# Fitting an antibody to the exposed strands of a Runella protein

Exposed β-strands pose a mixed chemical problem. Their free backbone groups need hydrogen-bond partners at the right distance and angle, while their side chains put greasy patches right beside charges. A binder has to accommodate all of this at once.

Our target, a DUF2642 domain-containing protein from Runella, offers such a site, and our binder is an antibody Fv. Every structure and binding effect here is a computational prediction, not a measurement.

Target sequence: MGKRLIRVFQAQLSARTSELLNREINVVLKSDQTFFGRCLKIENQLLFLEDQRMHLHTLAFTQIDTVVYDQSATF

Starting design: VH: QVQLVQSGAEVKKPGASVKVSCKAFGYTLIFHNMHWVRQAPGQGLEWVGWINTITGITRYAQKFQGRVTMTRDTSISTAYMELSRLRSDDTAVYYCAREDNGGGGYPLDYWGQGTMVTVSS VL: DIQMTQSPSSVSASVGDRVTIACQASQSISNSLNWYQQRPGKAPQLLIYKASTLQSGVPSRFSGSGSGTDFTLTINSLQPEDFATYYCQQDSSDPFTFGGGTKLEIK

In silico complex, binder last:
């Protein structure tokens, strides 16, 4: 299975919300902290992520450096 | 700024049910998960469970499975905990507590004032 | 479930003292450990999360250390407002569990 990693940089987030919704993504913060989960919602410059323990993370676009996902991993 | 305001004290008989509300101010309810923690008089803190405020998914401590239901109404920024088939050892202060989600981990950063539930015959 | 054991259950100390409170997890929780302060008649307040990160607004005389199974809350130069009960709590797995508490009393 080939990997196809897609990167969405902070400046692109508002324009590319539809490709992120309901997708498992990695969110890399400007602090280098990383979150992995399913993008539940994007609203008001906030990204709502549900991690594998079903806990909610609310991440502001201003905190985000890059969002990364594997396009080949759409299940 | 952030404030969680709970419903008032309740006195119940064994076998009854209680529903405690927790209204969120100063933030939008769906931005954070909500936990419920209780404290019997003179005792420590005991985790009851939590709710994902977007999906409605819940997790409960095993001792409360089958007796507790956590819900939320996002239109009025309110979370609820209902505990049924009450018994005297359910007498406690019940707190709602907000899960922080910006700094890593799942700490409980803001707490309601508590709701005393007294179960007596 | 992960059991959290706090020691001591109570401690008497004077203003200006340095106090150390221990918390032990029944299995490794990495740094998934939070500390709360509860003053009499009040709700708990978050002091420290991720074992050693100070919550905003908490005085620098509070510090946390440890990882794995053994954790410590340290209060340097006790103040009158620090006489309260302190709880550790793990958030590594569900159910979240608290230590039994440590009551800090004025001597």
């Amino acid at each position: 299975m080939g990997k196809r990693l897609i990167r969405v940089f902070q400046a692109q987030l508002s324009a590319r919300t539809s490709e992120l919704l309901n997708r498992e993504i990695n969110v890399v913060l400007k602090s280098d902290q990383t979150f992995f989960g399913r993008c539940l919602k994007i609203e008001n410059q906030l990204l709502f992520l549900e991690d594998q323990r079903m806990h909610l993370h609310t991440l502001a676009f201003t905190q985000i450096d890059t969002v990364v996902y594997d396009q080949s991993a759409t299940f | 700024q952030v404030q969680l305001v709970q419903s008032g004290a309740e006195v119940k008989k064994p076998g009854a049910s209680v529903k405690v509300s927790c209204k969120a101010f100063g933030y939008t309810l769906i931005f954070h998960n909500m936990h419920w923690v209780r404290q019997a008089p003179g005792q420590g803190l005991e985790w009851v469970g939590w709710i994902n405020t977007i999906t409605g998914i819940t997790r409960y401590a095993q001792k409360f499975q089958g007796r507790v239901t956590m819900t939320r109404d996002t239109s009025i920024s309110t979370a609820y905990m209902e505990l049924s088939r009450l018994r005297s050892d359910d007498t406690a202060v019940y707190y709602c507590a907000r899960e922080d989600n910006g700094g890593g981990g799942y700490p409980l950063d803001y707490w309601g004032q508590g709701t005393m539930v007294t179960v007596s015959s | 479930d992960i059991q959290m054991t706090q020691s001591p259950s109570s401690v008497s100390a004077s203003v200006g003292d340095r106090v150390t409170i221990a918390c032990q997890a029944s299995q490794s929780i990495s740094n998934s450990l939070n500390w709360y302060q509860q003053r009499p008649g009040k709700a708990p307040q978050l002091l420290i999360y991720k074992a050693s990160t100070l919550q905003s607004g908490v005085p620098s005389r509070f510090s946390g250390s440890g990882s794995g199974t053994d954790f410590t809350l340290t209060i340097n130069s006790l103040q009158p407002e620090d006489f309260a009960t302190y709880y550790c709590q793990q958030d590594s797995s569900d159910p979240f569990t608290f230590g039994g508490g440590t009551k800090l009393e004025i001597k």

Residues are numbered sequentially along each chain, not by an antibody scheme. Each mutant is built on and compared with the working design, the best so far.

## Around the target's histidines

With heavy-chain Tyr106Trp + light-chain Ser92Arg in place, the binder is predicted to underperform the starting design. Tyr106, in CDR-H3, hydrogen-bonds to target Asp51 and lies against Arg53, His55 and His57, while Ser92, in CDR-L3, bonds to that arginine through its backbone. The mutant cannot be placed reliably, so its contacts are unknown, and both swaps are dropped.

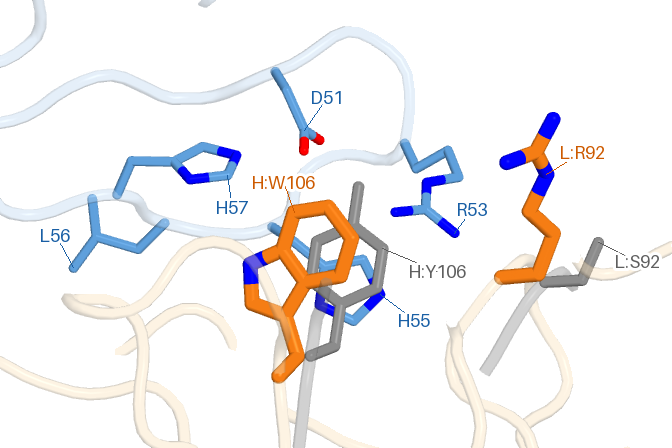
Heavy-chain Tyr106Trp + light-chain Ser92Arg near target Asp51, Arg53, His55 and His57, with old side chains gray, new ones orange and target residues blue. Dashes in these pictures mark polar contacts in a single prediction; only those that persist from model to model count as bonds in the text.

Carrying heavy-chain Asn33Thr + Asn101Thr, the binder is expected to attach much more firmly. In CDR-H1, Asn33 only grazes the target, whereas Thr33 hydrogen-bonds to the backbone of target Leu56. In CDR-H3, Thr101 keeps asparagine's bond to that same backbone and adds one to target His57. Heavy-chain Trp50 also gains a bond to target His55.

Threonine's short, branched side chain may hold its hydroxyl at just the distance this strand requires, though the two swaps share the credit. Both enter the working design.

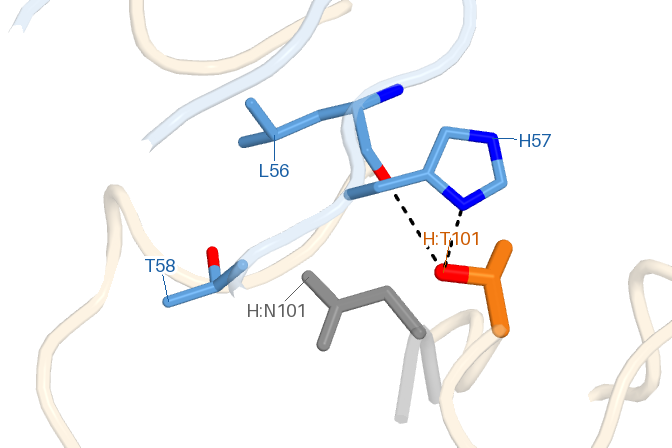
Heavy-chain Asn101Thr beside target Leu56, His57 and Thr58.

## Along the target's strand edge

Provided heavy-chain Phe31Glu + light-chain Asp91Glu are present, the modelled hold tightens. Glu31, in CDR-H1, retains phenylalanine's contacts with target Leu46 and Thr58, including a bond from its own backbone to Thr58, but loses touch with Phe48 in this model. Glu91 makes the same backbone bond to target Arg53 as Asp91. These contacts do not explain the gain, but both swaps carry forward.

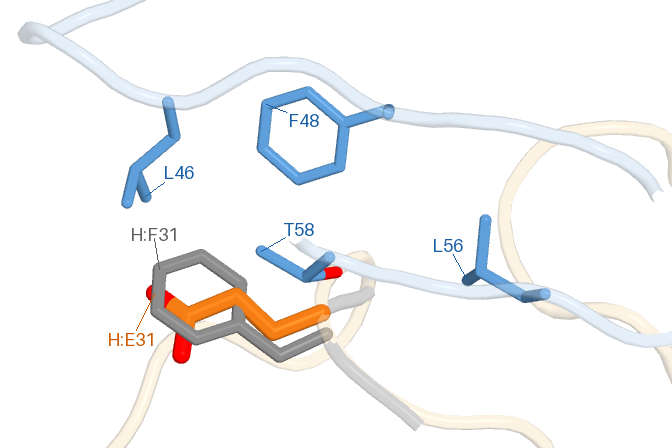
Heavy-chain Phe31Glu near target Leu46, Phe48 and Thr58.

Heavy-chain Thr55Asn + Thr101Asp is likely a major setback. In CDR-H2, position 55 trades its contact with target Leu40 for a hydrogen bond to Glu50. Asp101 still touches target His57 but bonds to Thr58 instead. The new polar contacts may not repay the lost ones, or the cost of drawing a carboxylate out of water. Both threonines stay.

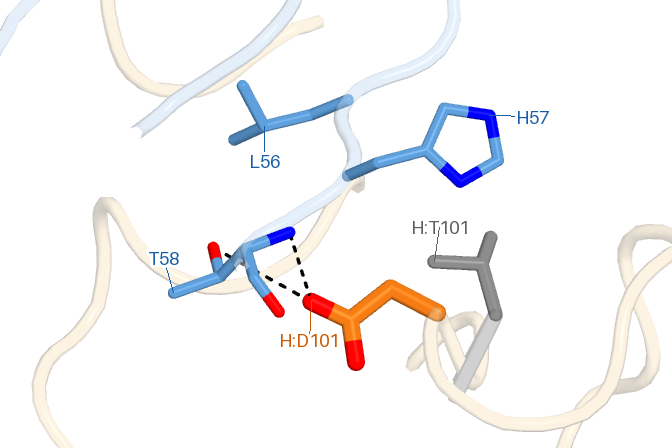
Heavy-chain Thr101Asp alongside target Leu56, His57 and Thr58.

With heavy-chain Ile30Phe + Thr101Tyr in place, predicted binding falls far below that of the working design. Ile30 rests on target Lys41 and Phe48, whereas Phe30 finds no stable partner. Tyr101 leaves target His57 to lean on Thr58, which heavy-chain Glu31 no longer rests against.

A new salt bridge from Glu31 to target Lys41 and a bond from heavy-chain Thr55 to target Glu50 do not compensate. One or both rings may be too bulky, and neither is kept.

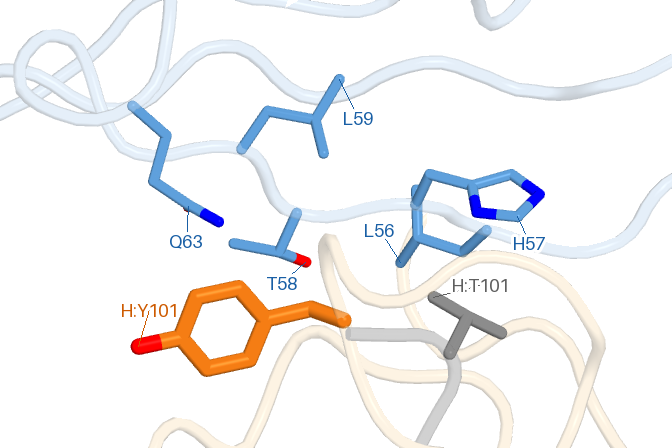
Heavy-chain Thr101Tyr with target His57, Thr58, Leu59 and Gln63.

Carrying heavy-chain Thr33Phe + light-chain Ser92Glu, the binder is computed to attach far less firmly. Glu92 preserves the backbone bond to target Arg53. Phe33 spreads over target Met54, His55 and Leu56, but has no hydroxyl to offer the Leu56 backbone, which bonds to heavy-chain Thr101 instead.

Nearby, heavy-chain Trp50 loses its bond to target His55, and heavy-chain Asn52 loses its bonds to target Glu50 and the Met54 backbone. The ring plausibly crowds this polar network, and the pair is discarded.

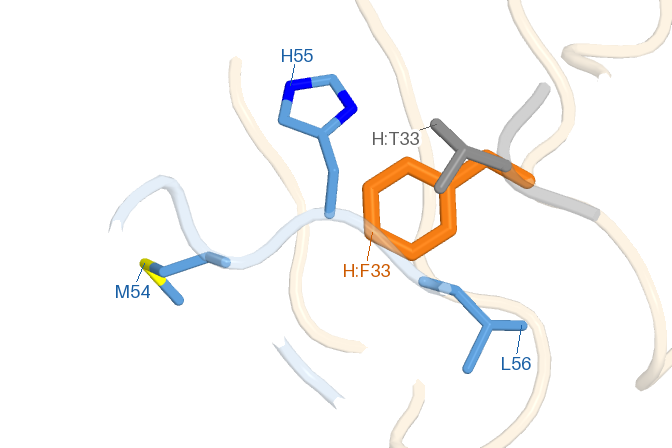
Heavy-chain Thr33Phe against target Met54, His55 and Leu56.

## The arginine loop and its neighboring strands

Provided light-chain Ser93Glu is the only swap, the predicted grip stays about the same. An acid near target Arg53 could in principle form a salt bridge, but glutamate, like serine, merely brushes it. Ser93 remains.

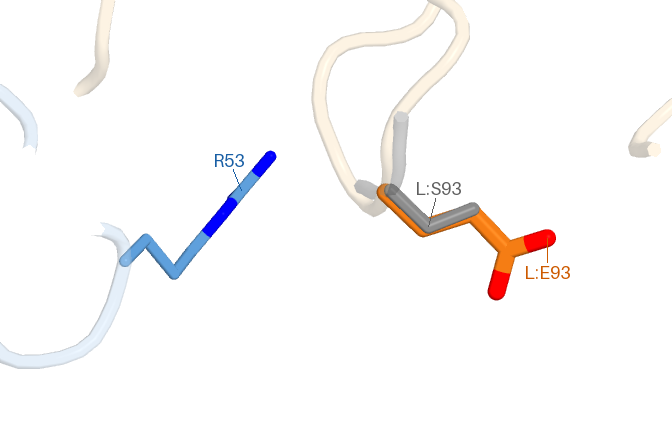
Light-chain Ser93Glu near target Arg53.

Heavy-chain Thr33Met + Asn52Asp is likely a large step backward. The original residues bond to the target backbone at Leu56 and Met54, respectively, and Asn52 also bonds to target Glu50. No dependable pose emerges for the mutant, so we can only infer a cause: methionine lacks the hydroxyl, and aspartate replaces a hydrogen-bond donor with a negative charge near Glu50. Neither swap is adopted.

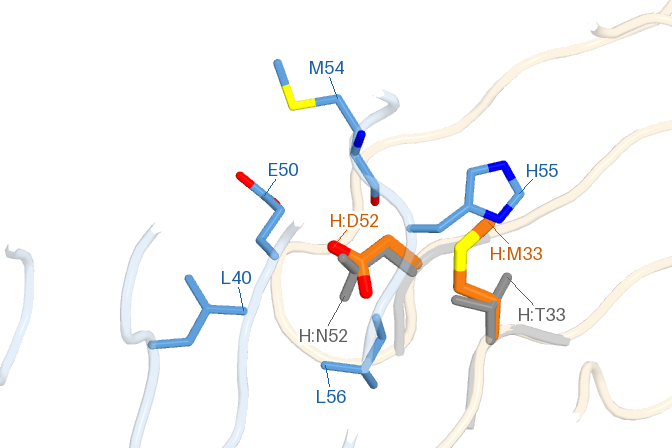
Heavy-chain Thr33Met + Asn52Asp, laid onto the earlier design's pose, with target Glu50, Met54, His55 and Leu56.

With heavy-chain Ile30Glu + Thr33Phe in place, the binder is predicted to trail the working design badly. Glu30 forms a salt bridge with target Lys41 but gives up contact with Phe48. Phe33 again covers target Met54, His55 and Leu56 in place of threonine's backbone bond, and heavy-chain Asn52 again loses its hydrogen bonds. The repeated disruption points toward Phe33, although it is never tested alone. The working design stands.

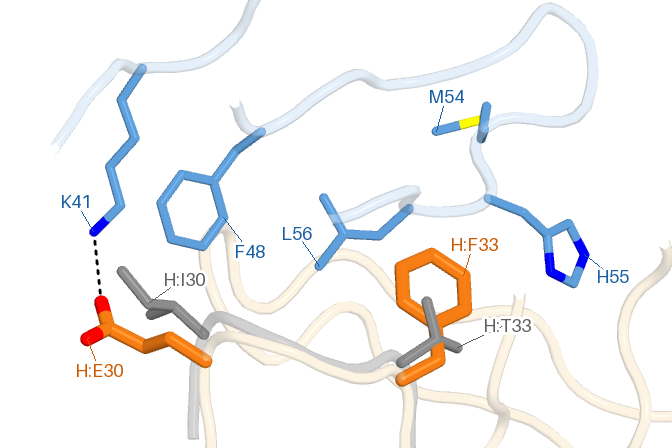
Heavy-chain Ile30Glu + Thr33Phe among target Lys41, Phe48, Met54, His55 and Leu56.

## CDR-H2 and the hydrophobic patch

Carrying heavy-chain Ile54Trp + Gly104Leu, the binder is expected to attach much more weakly. Trp54 keeps isoleucine's contacts with target Leu40, Phe48 and Leu56 and also reaches Lys41. Position 104 hardly meets target Gln33 either way.

Other heavy-chain residues lose out: Ile30 parts from target Phe48, Thr55 leaves target Leu40, and Thr101 loses its bond to target His57. The large indole may prop the interface apart, or losing glycine may restrict CDR-H3. Both swaps are set aside.

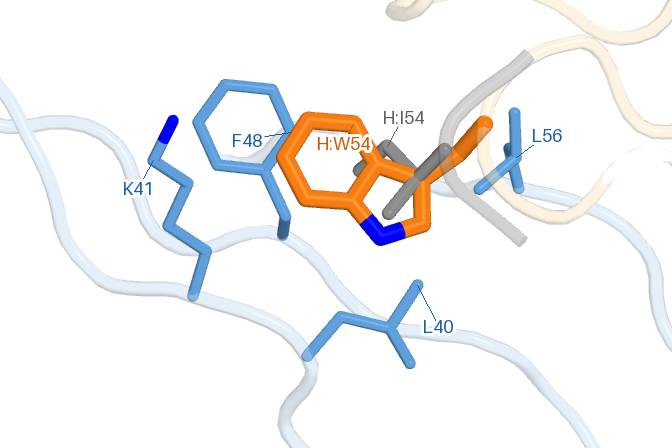
Heavy-chain Ile54Trp with target Leu40, Lys41, Phe48 and Leu56.

Provided heavy-chain Thr55Arg is present, the binder's hold is predicted to tighten. Arginine keeps threonine's contact with target Leu40 and adds a salt bridge to Glu50. Its hydrocarbon stem and charged tip seem well suited to a spot where a greasy patch borders an acid. Heavy-chain Asn52 also settles against target Leu56, and heavy-chain Thr101 regains its intermittent bond to that residue's backbone. Arg55 joins the working design.

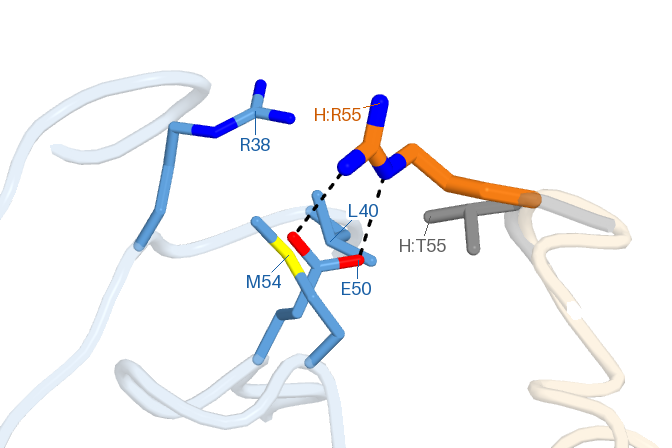
Heavy-chain Thr55Arg near target Arg38, Leu40, Glu50 and Met54.

Heavy-chain Ile57Lys is likely a setback. Both side chains lie against target Met54, and lysine makes no salt bridge to nearby Glu50. An unpaired charge is probably a poorer neighbor for methionine than a compact hydrocarbon, so Ile57 stays.

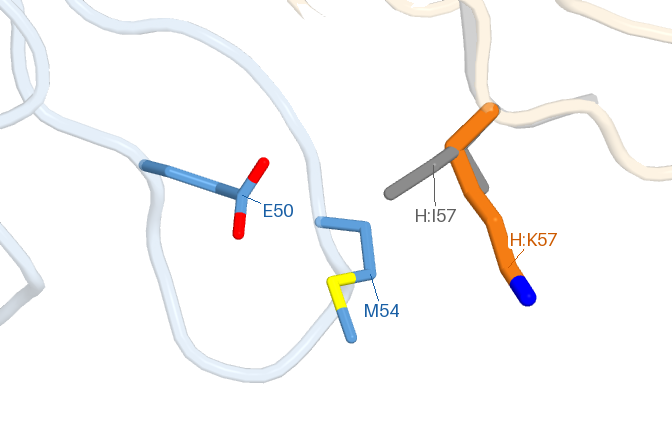
Heavy-chain Ile57Lys beside target Glu50 and Met54.

## Where CDR-H1 and CDR-H3 meet the target

With heavy-chain Glu31Tyr + Tyr106Gln in place, computed binding falls far short of the working design's. Tyr31 keeps the backbone bond to target Thr58, touches Leu46 and Phe48, and adds hydrogen bonds to Glu43 and Asn44. Gln106 bonds to target His55 but abandons Asp51 and Arg53.

Meanwhile, heavy-chain Thr101 gains bonds to target Thr58, while heavy-chain Thr33 and Trp50 lose theirs to target Leu56 and His55. The center of the interface seems to shift, and neither swap is retained.

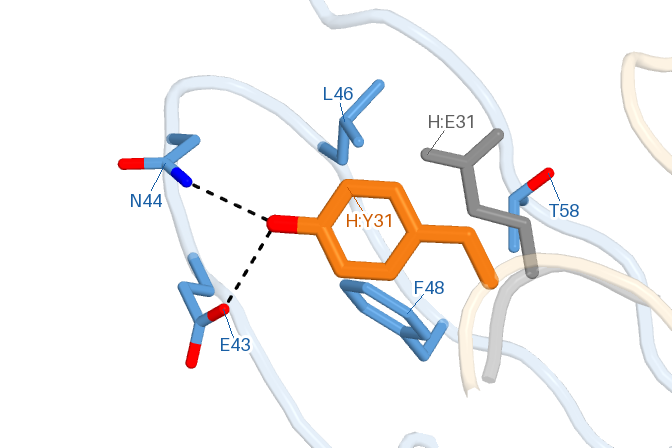
Heavy-chain Glu31Tyr with target Glu43, Asn44, Leu46, Phe48 and Thr58.

Carrying heavy-chain Tyr106Asn alone, the binder is predicted to attach far less firmly. Asparagine loses tyrosine's contacts with target Asp51, Arg53 and His55, and only skims Leu56 and His57. Once more, heavy-chain Thr101 bonds to target Thr58 as heavy-chain Thr33 and Trp50 lose their hydrogen bonds. Since a single swap reproduces this pattern, Tyr106 probably helps seat its neighbors as well as making contacts of its own. It stays.

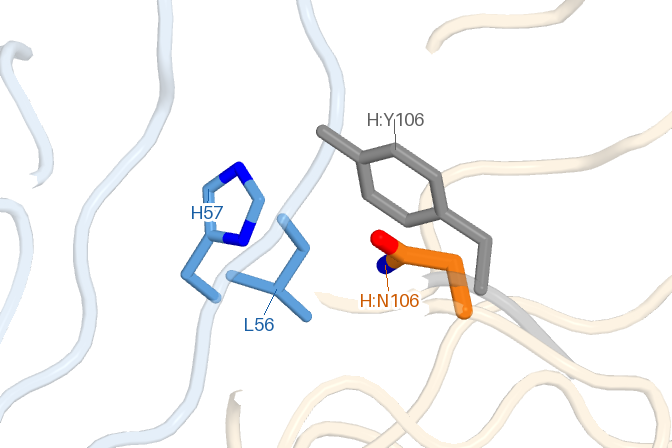
Heavy-chain Tyr106Asn near target Leu56 and His57, with the old binder laid onto the new pose.

## From the hydrophobic patch to the light-chain rim

Provided heavy-chain Ile54Thr is present, the modelled hold loosens. Threonine still touches target Leu40 and Leu56 but no longer reaches Phe48. It is branched like isoleucine, yet smaller and more polar, and presumably covers this greasy surface less well. The working design keeps Ile54.

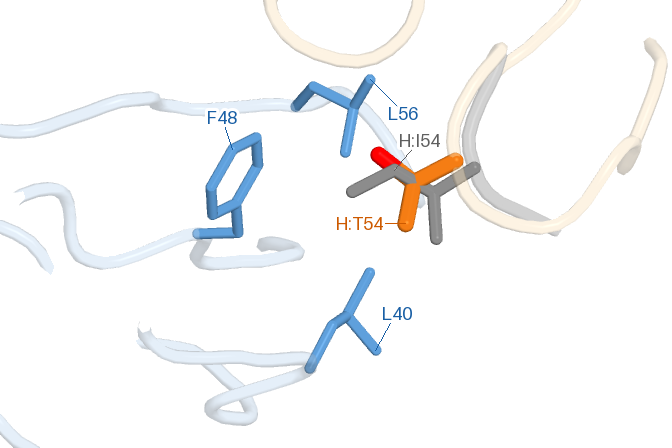
Heavy-chain Ile54Thr with target Leu40, Phe48 and Leu56.

Light-chain Ser93Arg is likely a wash. Like serine and glutamate at this position, arginine makes only glancing contact with target Arg53. Neither charge has much effect, which suggests that this side chain sits mostly in solvent. Serine is retained.

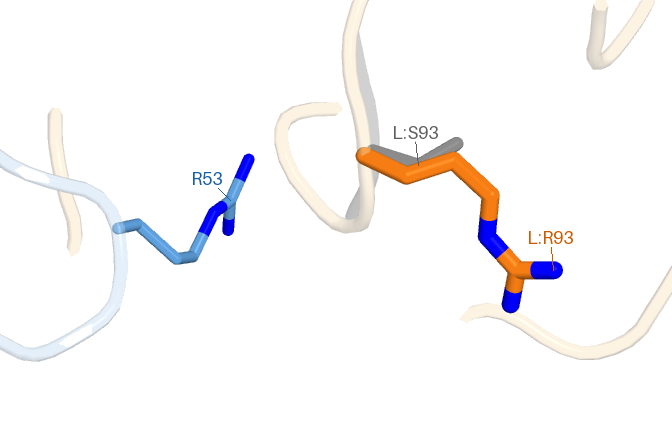
Light-chain Ser93Arg beside target Arg53.

## The assembled interface

The best design combines heavy-chain Phe31Glu + Asn33Thr + Thr55Arg + Asn101Thr with light-chain Asp91Glu. It is predicted to bind far better than the start, and its interface is modelled with confidence.

Final design: VH: QVQLVQSGAEVKKPGASVKVSCKAFGYTLIEHTMHWVRQAPGQGLEWVGWINTIRGITRYAQKFQGRVTMTRDTSISTAYMELSRLRSDDTAVYYCAREDTGGGGYPLDYWGQGTMVTVSS VL: DIQMTQSPSSVSASVGDRVTIACQASQSISNSLNWYQQRPGKAPQLLIYKASTLQSGVPSRFSGSGSGTDFTLTINSLQPEDFATYYCQQESSDPFTFGGGTKLEIK

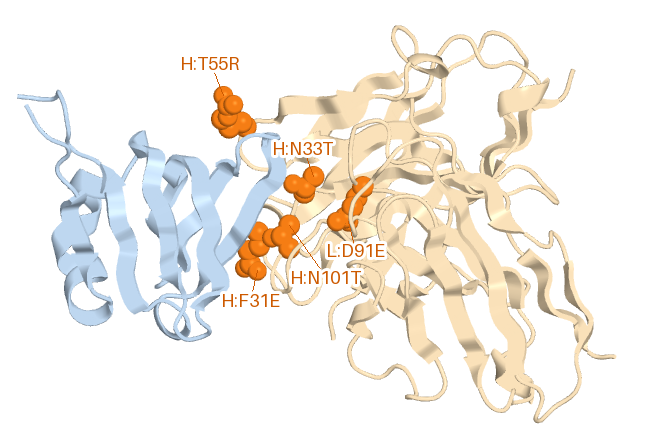
The whole final complex, with the target pale blue, the binder pale orange and side chains that differ from the start as orange spheres.

## What this target wants from a binder

At the center, the predictions favor compact hydrogen-bonding side chains. Heavy-chain Thr33 and Thr101, introduced together, meet the backbone of target Leu56, while heavy-chain Asn52 bonds to target Glu50 and the Met54 backbone. Heavy-chain Trp50 and Glu99 and light-chain Phe96 surround target His55. Heavy-chain position 106 does best as tyrosine, with a ring for target Arg53 and His55 and a hydroxyl for Asp51.

The greasy surface of target Leu40, Phe48, Met54 and Leu56 suits medium-sized hydrophobic residues, here heavy-chain Ile30, Ile54 and Ile57. At its border, heavy-chain Arg55 is favored, apparently because it can reach target Glu50 without leaving Leu40. Heavy-chain Glu31 bonds to target Thr58 through its backbone, as light-chain Glu91 and Ser92 do to target Arg53, while light-chain position 93 tolerates either charge.

On the heavy chain, the predictions argue against shrinking Tyr106, making Ile54 small and polar, or putting lysine at 57. They also disfavor bulky replacements at 30, 33, 54 and 101, though that evidence comes from paired swaps. Above all, they warn against adding a contact at the expense of the hydrogen bonds along the target's strand.